# Shaping a nanobody against a DUF433 protein

The target is a DUF433 domain-containing protein from Alphaproteobacteria.

Target sequence: MTIKVAVRSDVVCDPTVMSGDPVVRGTRVPAETILAYLRAGYSAQEIFTDYPSLPIDGIDAVIRWAEATHGADWRSPETAAADR

Starting nanobody, numbered sequentially along the chain: QVQLQESGGGLVQAGGSLRLSCTTSGFTDSILIVSWFRQAPGEEREFVGAIVVSDGRTYYADSVKGRFTISRDNAKNTFYLQMNSLKTEDTAVYYCAATVKRELDVDRPEEYDYWGQGTQVTVSS

The predicted pose of the binder on its target:
């Protein structure tokens, strides 16, 4: 009997990857960079063109991470600035 | 580069318990699944169980369900195999293995790119 498993992408901090900055797991793509693209209104297609190493669900992973980190209002650039 | 090291093996009487550890190092945040396998002399490597690192889902071979539990200590980059109600049939070298794959058959050894050296568990009657 085989046990089939699928694992969705997520954002992780690993001290050995980008000095511990949040990245999409299995890549060196910074979550904050993808968040900046999303806040600027870039399409998913444009993001994948610039970051082809992203897994197909990598943008969804960043969105989940952004909601957890910045709350439901994560799309607003003012939320990021206020948190500083 | 992921590195795995098992520990905690030894001699135990039937009915006893033992906890194995698998300590990970290197690019450990890339690891998506950690699994335990075992191999007795003259036999093929047998799936024992797996844990999905990100959400804690666990899977077990029928032969160990209800007796073995896989867990993780996030602070120590360590995965545990708690073995209770041990039987002589559980005697084997136990290996931990890890993969970065997102879709796989977790019970197949060829799915895993990173393996520990193994630790001997011997269950006496």
């Amino acid at each position: 009997m085989t046990i089939k498993v699928a694992v969705r992408s997520d954002v992780v901090c690993d001290p050995t990857v980008m000095s511990g900055d949040p990245v999409v797991r299995g890549t060196r793509v910074p979550a904050e960079t993808i968040l900046a693209y999303l806040r600027a209104g870039y399409s998913a297609q444009e993001i994948f063109t610039d970051y082809p190493s992203l897994p197909i669900d990598g943008i969804d992973a960043v969105i989940r991470w952004a909601e957890a980190t910045h709350g439901a209002d994560w799309r607003s650039p003012e939320t990021a600035a206020a948190d500083r | 580069q992921v590195q795995l090291q098992e520990s905690g093996g030894g001699l135990v009487q039937a009915g006893g318990s033992l906890r194995l550890s698998c300590t990970t190092s290197g690019f450990t945040d890339s690891i998506l699944i950690v699994s335990w396998f075992r191999q007795a002399p003259g036999e093929e490597r047998e799936f024992v169980g797996a844990i999905v690192v990100s959400d804690g889902r666990t899977y077990y071979a029928d032969s160990v369900k209800g007796r073995f539990t896989i867990s993780r200590d996030n602070a120590k980059n360590t995965f545990y195999l708690q073995m209770n109600s041990l039987k002589t049939e559980d005697t084997a070298v136990y290996y931990c293995a890890a993969t970065v794959k997102r879709e796989l058959d977790v019970d197949r050894p060829e799915e895993y790119d990173y393996w520990g050296q193994g630790t001997q568990v011997t269950v006496s009657s």

All structures and binding outcomes here are computational estimates, and none has been measured.

## CDR3 and CDR2 along the target's N-terminal strand

Scoring of p.Arg102Pro + p.Val106Ile places its predicted binding below that of the starting nanobody, which serves as the reference, meaning the best design so far. Both swaps lie in CDR3, the binder's third complementarity-determining loop. Arg102 pairs its backbone with target Val7 and hydrogen-bonds to target Ser9 and the backbone of target Arg25. Val106 pairs its backbone with target Ile3 and rests against target Ile3 and Val5. The candidate cannot be placed reliably on the target, so its contacts are unknown. Proline lacks both a backbone NH and arginine's polar tip, a plausible cost, although either swap could be responsible.

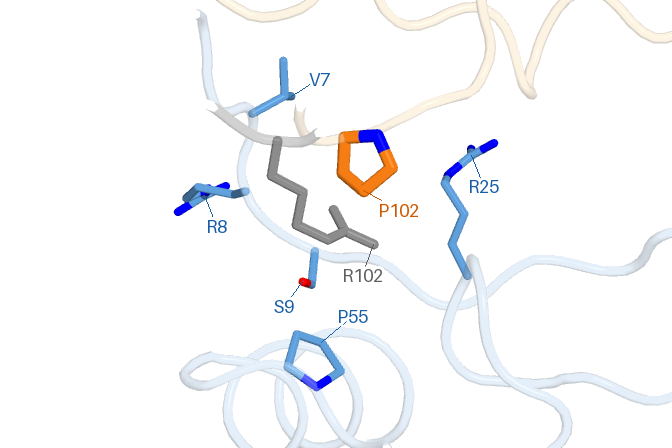
The p.Arg102Pro swap, with the old side chain in gray, the new one in orange, and target Val7, Arg8, Ser9, Arg25 and Pro55 in blue. Here and below, any dashes link polar atoms that lie close in one sampled model; the description keeps to bonds found in a majority of the models.

The sequence containing p.Tyr59Asp + p.Arg102Lys is predicted to bind more loosely than the reference. Binder Tyr59, in CDR2, normally lies against target Ile3 and Val5, whereas this candidate has no dependable binding position. Aspartate is a poor chemical match for those hydrocarbon side chains. Lysine keeps arginine's charge but lacks its flat, hydrogen-bonding guanidinium group, so both swaps may contribute.

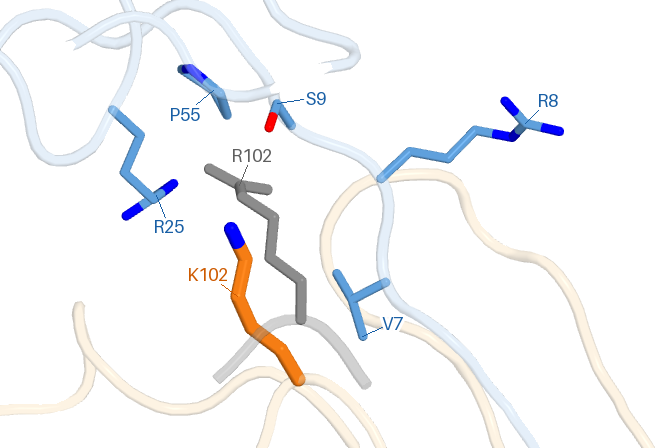
The p.Arg102Lys swap beside target Val7, Arg8, Ser9, Arg25 and Pro55.

Relative to the reference, p.Arg102Ala + p.Val106Ile is predicted to disfavor complex formation. Again, no trustworthy arrangement emerges. Alanine can make ordinary backbone hydrogen bonds, so a loss with this pair of positions does not require proline. The missing arginine side chain is one suspect, and the bulkier binder Ile106, shared with the first candidate, is another.

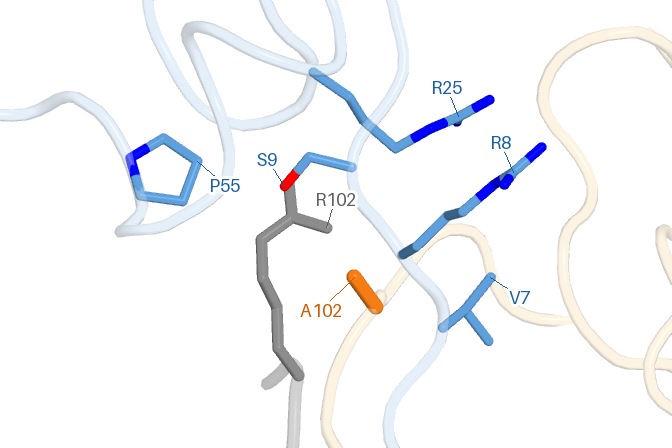
The p.Arg102Ala swap with target Val7, Arg8, Ser9, Arg25 and Pro55.

Scoring of p.Tyr59Ser puts it below the reference in predicted binding. This time a single swap is enough to leave the binder's placement uncertain. Serine keeps a hydroxyl but loses the ring, which suggests that tyrosine's broad surface is what suits target Ile3 and Val5. The starting nanobody remains the reference.

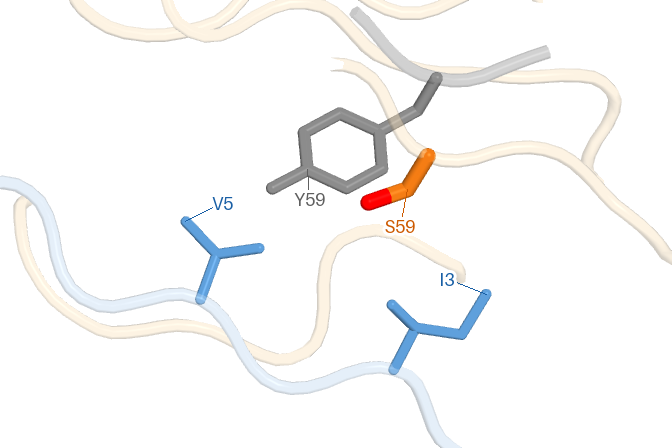
The p.Tyr59Ser swap next to target Ile3 and Val5.

## CDR1 and CDR2 around the target's Arg25 loop

The sequence containing p.Asp29Phe + p.Val100Asn is predicted to bind far more tightly than the reference. Binder Asp29, in CDR1, touches target Val12 and Asp14 and makes a backbone hydrogen bond to target Arg25, but this holds its negative charge close to that of Asp14. Phe29 instead settles against target Val17, Gly26, Thr27 and Arg28. Elsewhere, binder Ser54 gains contact with target Arg25, and binder Arg102 stops packing against target Ser9.

Trading charge repulsion for aromatic packing is a likely explanation. Binder position 100, in CDR3, has no lasting target contact with either side chain, yet it could influence loop shape, so the credit belongs to the pair. Both swaps carry forward into the new reference.

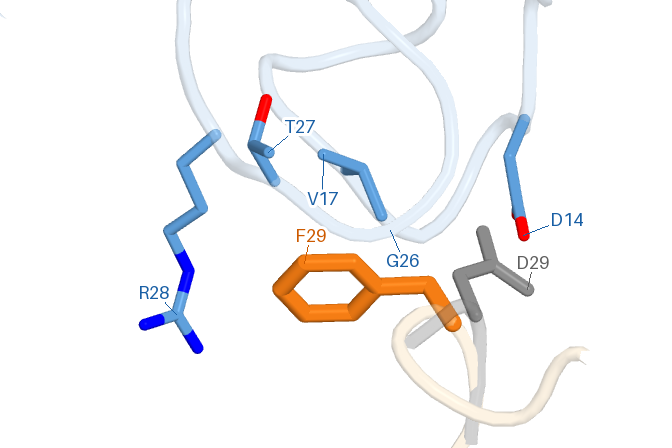
The p.Asp29Phe swap, with the old binder laid onto the new pose, near target Asp14, Val17, Gly26, Thr27 and Arg28.

Relative to this reference, p.Ser54Glu is expected to disfavor complex formation strongly. In CDR2, the small serine sits against target Arg25. A glutamate might seem a natural partner for that arginine, but in the model it lies against target Asp10, bringing like charges together. That repulsion, along with the lost serine contact, probably outweighs the packing that binder Ile33 gains with target Val5.

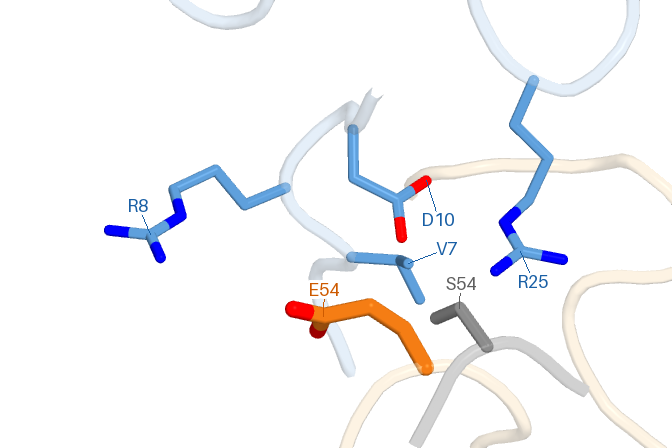
The p.Ser54Glu swap among target Val7, Arg8, Asp10 and Arg25.

Scoring of p.Phe29Tyr places its predicted binding far below the reference. Tyrosine still meets target Val17 and Gly26 but gives up phenylalanine's contacts with target Thr27 and Arg28. The only chemical difference is a hydroxyl, which needs both room and a hydrogen-bond partner. This site may be unable to provide them without displacing the ring, and Phe29 stays.

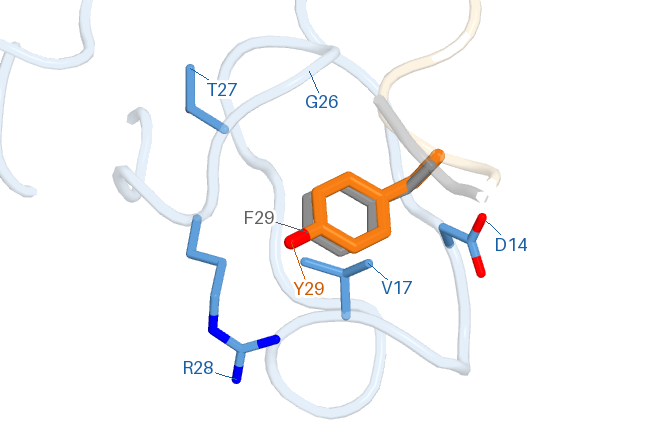
The p.Phe29Tyr swap beside target Asp14, Val17, Gly26, Thr27 and Arg28.

The sequence containing p.Ser30Thr is predicted to bind more tightly than the reference. This CDR1 residue only grazes target Gly26 before and after, so the contacts do not explain the gain. Threonine's branched side chain might steady the loop next to binder Phe29, though that is conjecture. The swap joins p.Asp29Phe + p.Val100Asn in the reference.

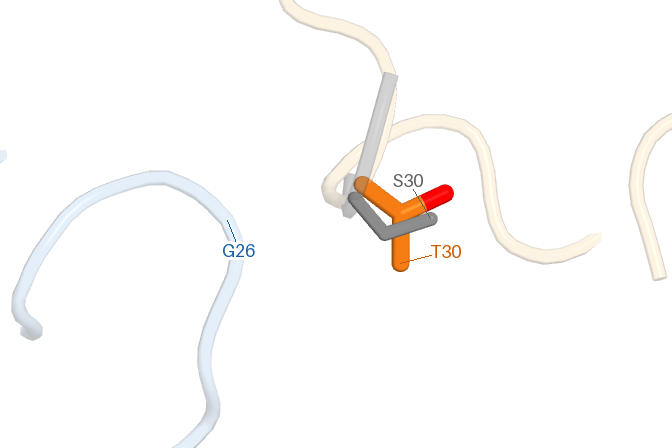
The p.Ser30Thr swap near target Gly26.

## Backbone pairing with the target's strand

Relative to the updated reference, p.Tyr59Arg + p.Val106Pro is predicted to disfavor complex formation strongly. Binder Tyr59 and Val106 both cover target Ile3 and Val5, and with both replaced the model finds no convincing fit. Arginine brings charge to a nonpolar patch, while proline may disrupt the backbone pairing with target Ile3. Their separate costs cannot be told apart.

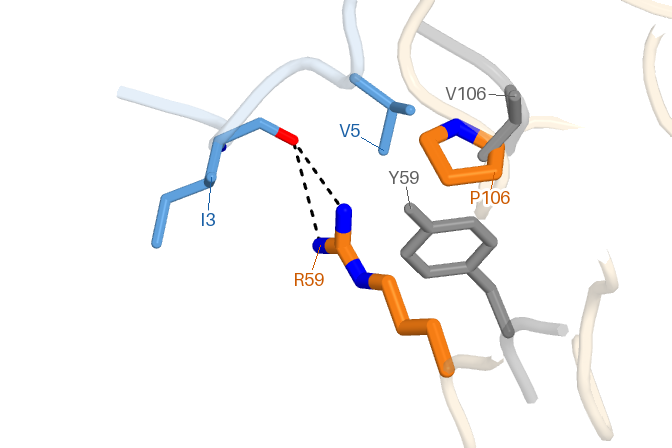
The p.Tyr59Arg + p.Val106Pro swaps with target Ile3 and Val5.

Scoring of p.Arg102Ser + p.Leu104Pro leaves it far below the reference in predicted binding. The CDR3 backbone pairing survives, from binder position 102 to target Val7 and from binder position 104 to target Val5. Serine, however, loses arginine's packing against target Val7 and Pro55 and its hydrogen bonds to target Ser9 and Arg25. Binder Ile33 gains contact with target Val5, and binder Glu103 adds a backbone hydrogen bond to target Lys4, without making up the difference. Backbone pairing alone therefore seems insufficient, although strain from the proline may share the blame.

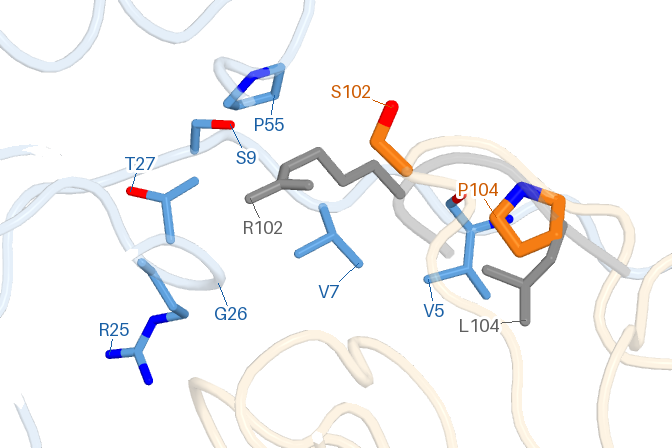
The p.Arg102Ser + p.Leu104Pro swaps near target Val5, Val7, Ser9, Arg25 and Pro55.

## The rim of the interface

The sequence containing p.Val53Gln is predicted to bind more loosely than the reference. Valine and glutamine at this CDR2 position both just brush target Arg25, so the contacts offer no explanation. A compact nonpolar side chain may simply support the binder's own loop better than a longer polar one.

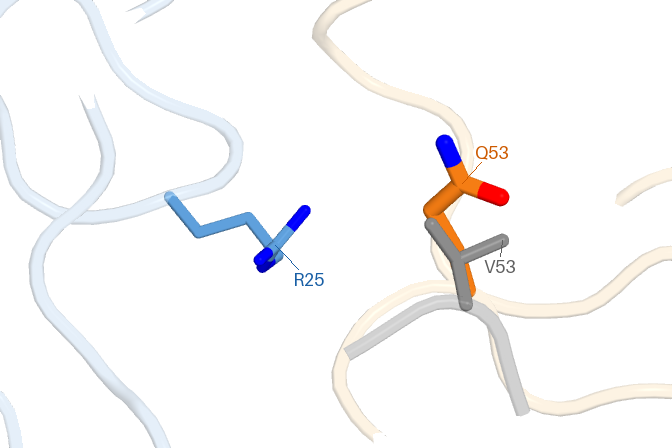
The p.Val53Gln swap beside target Arg25.

Relative to the reference, p.Glu103Lys is expected to make complex formation much less favorable. Either side chain at this CDR3 position rests on target Ala6, so no lost contact accounts for the drop. Longer-range electrostatics is a possible cause, because the swap turns a negative charge positive beside a target strand that carries Lys4 and Arg8.

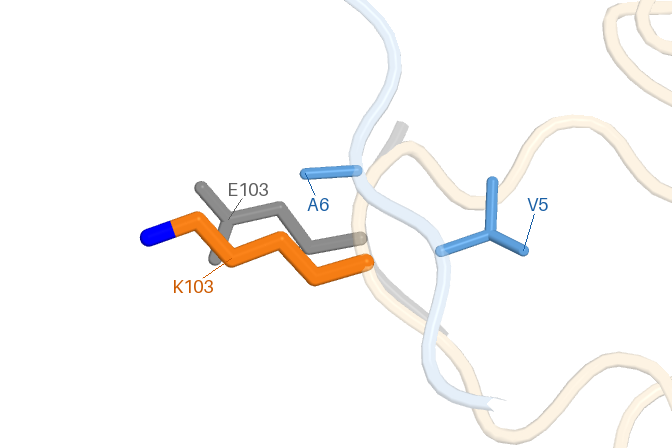
The p.Glu103Lys swap next to target Val5 and Ala6.

Scoring of p.Arg57Leu places its predicted binding about level with the reference. Binder Arg57, in CDR2, hydrogen-bonds to the backbone of target Ala6, while leucine makes no persistent contact. The bond seems to add little net benefit, perhaps because water can satisfy the same groups when the proteins are apart. With no clear gain, the reference keeps Arg57.

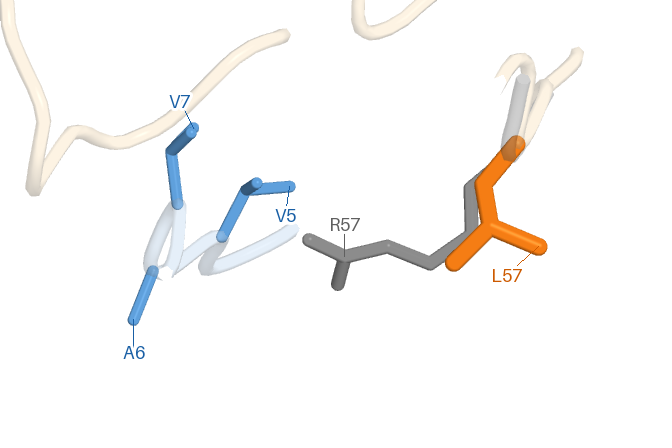
The p.Arg57Leu swap alongside target Val5, Ala6 and Val7.

The sequence containing p.Phe27Lys is predicted to bind about as tightly as the reference. Binder Phe27, in CDR1, lies against target Thr16 and Val17 in the starting complex, but in the current reference it only skims target Arg28. Lysine puts a like charge near that arginine at no evident cost, possibly because a flexible side chain at the edge can stay hydrated. The swap is not carried forward.

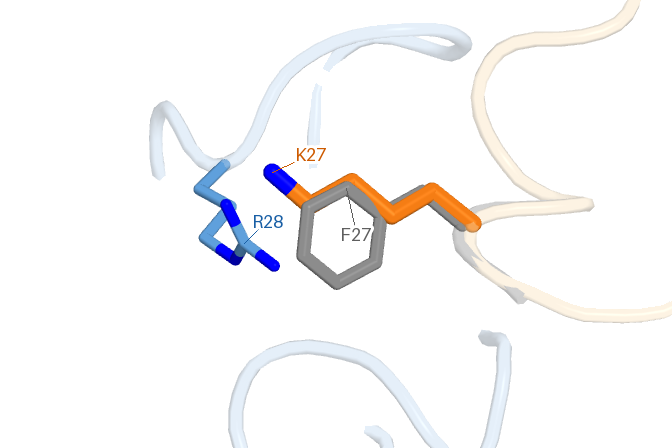
The p.Phe27Lys swap near target Arg28.

## Side chains around target Val7

Relative to the reference, p.Arg57Glu + p.Arg102Ala is predicted to disfavor complex formation strongly. Binder Arg57 normally reaches target Ala6, and binder Arg102 engages target Val7, Ser9, Arg25 and Pro55. The candidate has no reliable docking geometry. Since leucine is tolerated at position 57, suspicion falls on the loss of Arg102, but glutamate reverses a charge and could carry its own penalty.

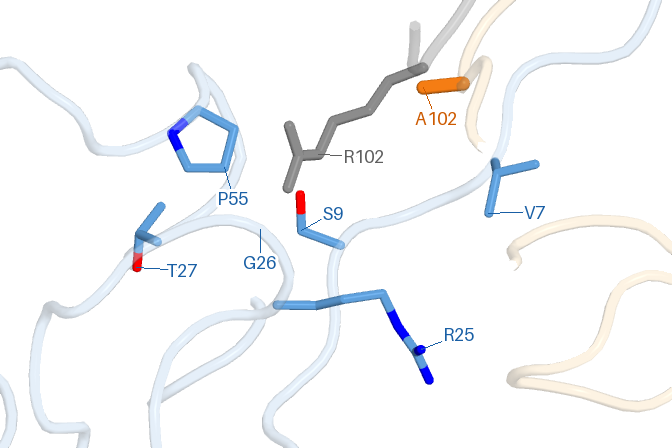
The p.Arg102Ala swap among target Val7, Ser9, Arg25, Gly26, Thr27 and Pro55.

Scoring of p.Arg102Tyr + p.Val106Phe puts its predicted binding far below the reference. The modelled complex is too uncertain to show what either new CDR3 ring touches. Tyrosine offers bulk without arginine's charge or hydrogen-bonding pattern, and phenylalanine may crowd the space where valine fits against target Ile3 and Val5. Either change, or both, could account for the loss.

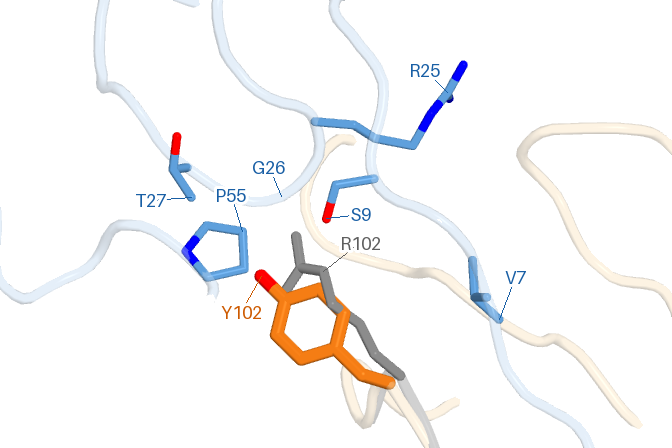
The p.Arg102Tyr swap, with the candidate laid onto the earlier design's pose, near target Val7, Ser9, Arg25 and Pro55.

The sequence containing p.Ile33Pro + p.Arg102Ile is predicted to bind far more loosely than the reference. Binder Ile33, in CDR1, and binder Arg102 both lean on target Val7, and their replacements yield no well-defined complex. Isoleucine's side chain cannot reproduce arginine's hydrogen bonds, while proline may distort the end of CDR1. The two effects remain entangled, and neither swap is kept.

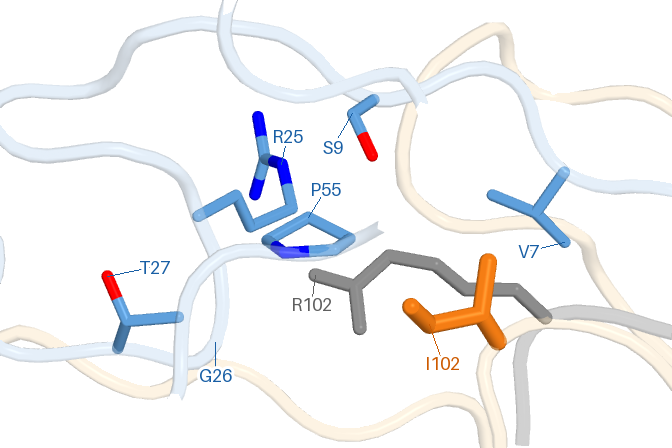
The p.Arg102Ile swap, with the candidate laid onto the earlier design's pose, near target Val7, Ser9, Arg25 and Pro55.

## The interface as a whole

The best design carries p.Asp29Phe + p.Ser30Thr + p.Val100Asn. It is predicted to bind far better than the starting nanobody, with moderate confidence in the modelled interface.

Final sequence: QVQLQESGGGLVQAGGSLRLSCTTSGFTFTILIVSWFRQAPGEEREFVGAIVVSDGRTYYADSVKGRFTISRDNAKNTFYLQMNSLKTEDTAVYYCAATNKRELDVDRPEEYDYWGQGTQVTVSS

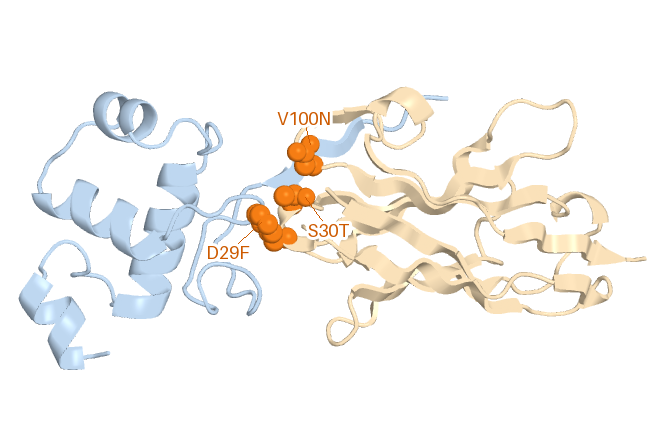
The whole final complex, with the target in pale blue, the binder in pale orange, and the side chains that differ from the start as orange spheres.

The predictions favor a binder that pairs the backbone of its residues 102, 104 and 106 with target Val7, Val5 and Ile3, respectively, and covers those nonpolar side chains. That points to an aromatic residue such as tyrosine at binder position 59, and probably a compact valine at 106. Arginine appears to suit position 102 because it combines packing with hydrogen bonds to target Ser9 and the Arg25 backbone. Every candidate that changes 102 or 106 fares worse, though each also carries a second swap.

Against target Val17 and the loop from Gly26 to Arg28, the predictions favor binder Phe29, with threonine beside it at 30. Binder Asn100 accompanies them, but its own contribution is unknown. Binder Val53, a small residue like serine at 54 and the acidic Glu103 are worth keeping, whereas positions 27 and 57 each tolerate the one swap tested there alone.

The models argue against acidic side chains near target Asp10 and probably Asp14, a hydroxyl on the ring at binder position 29, a small or charged residue at 59, and lysine at 103. They also give no support to prolines in the binder's strand-pairing segment.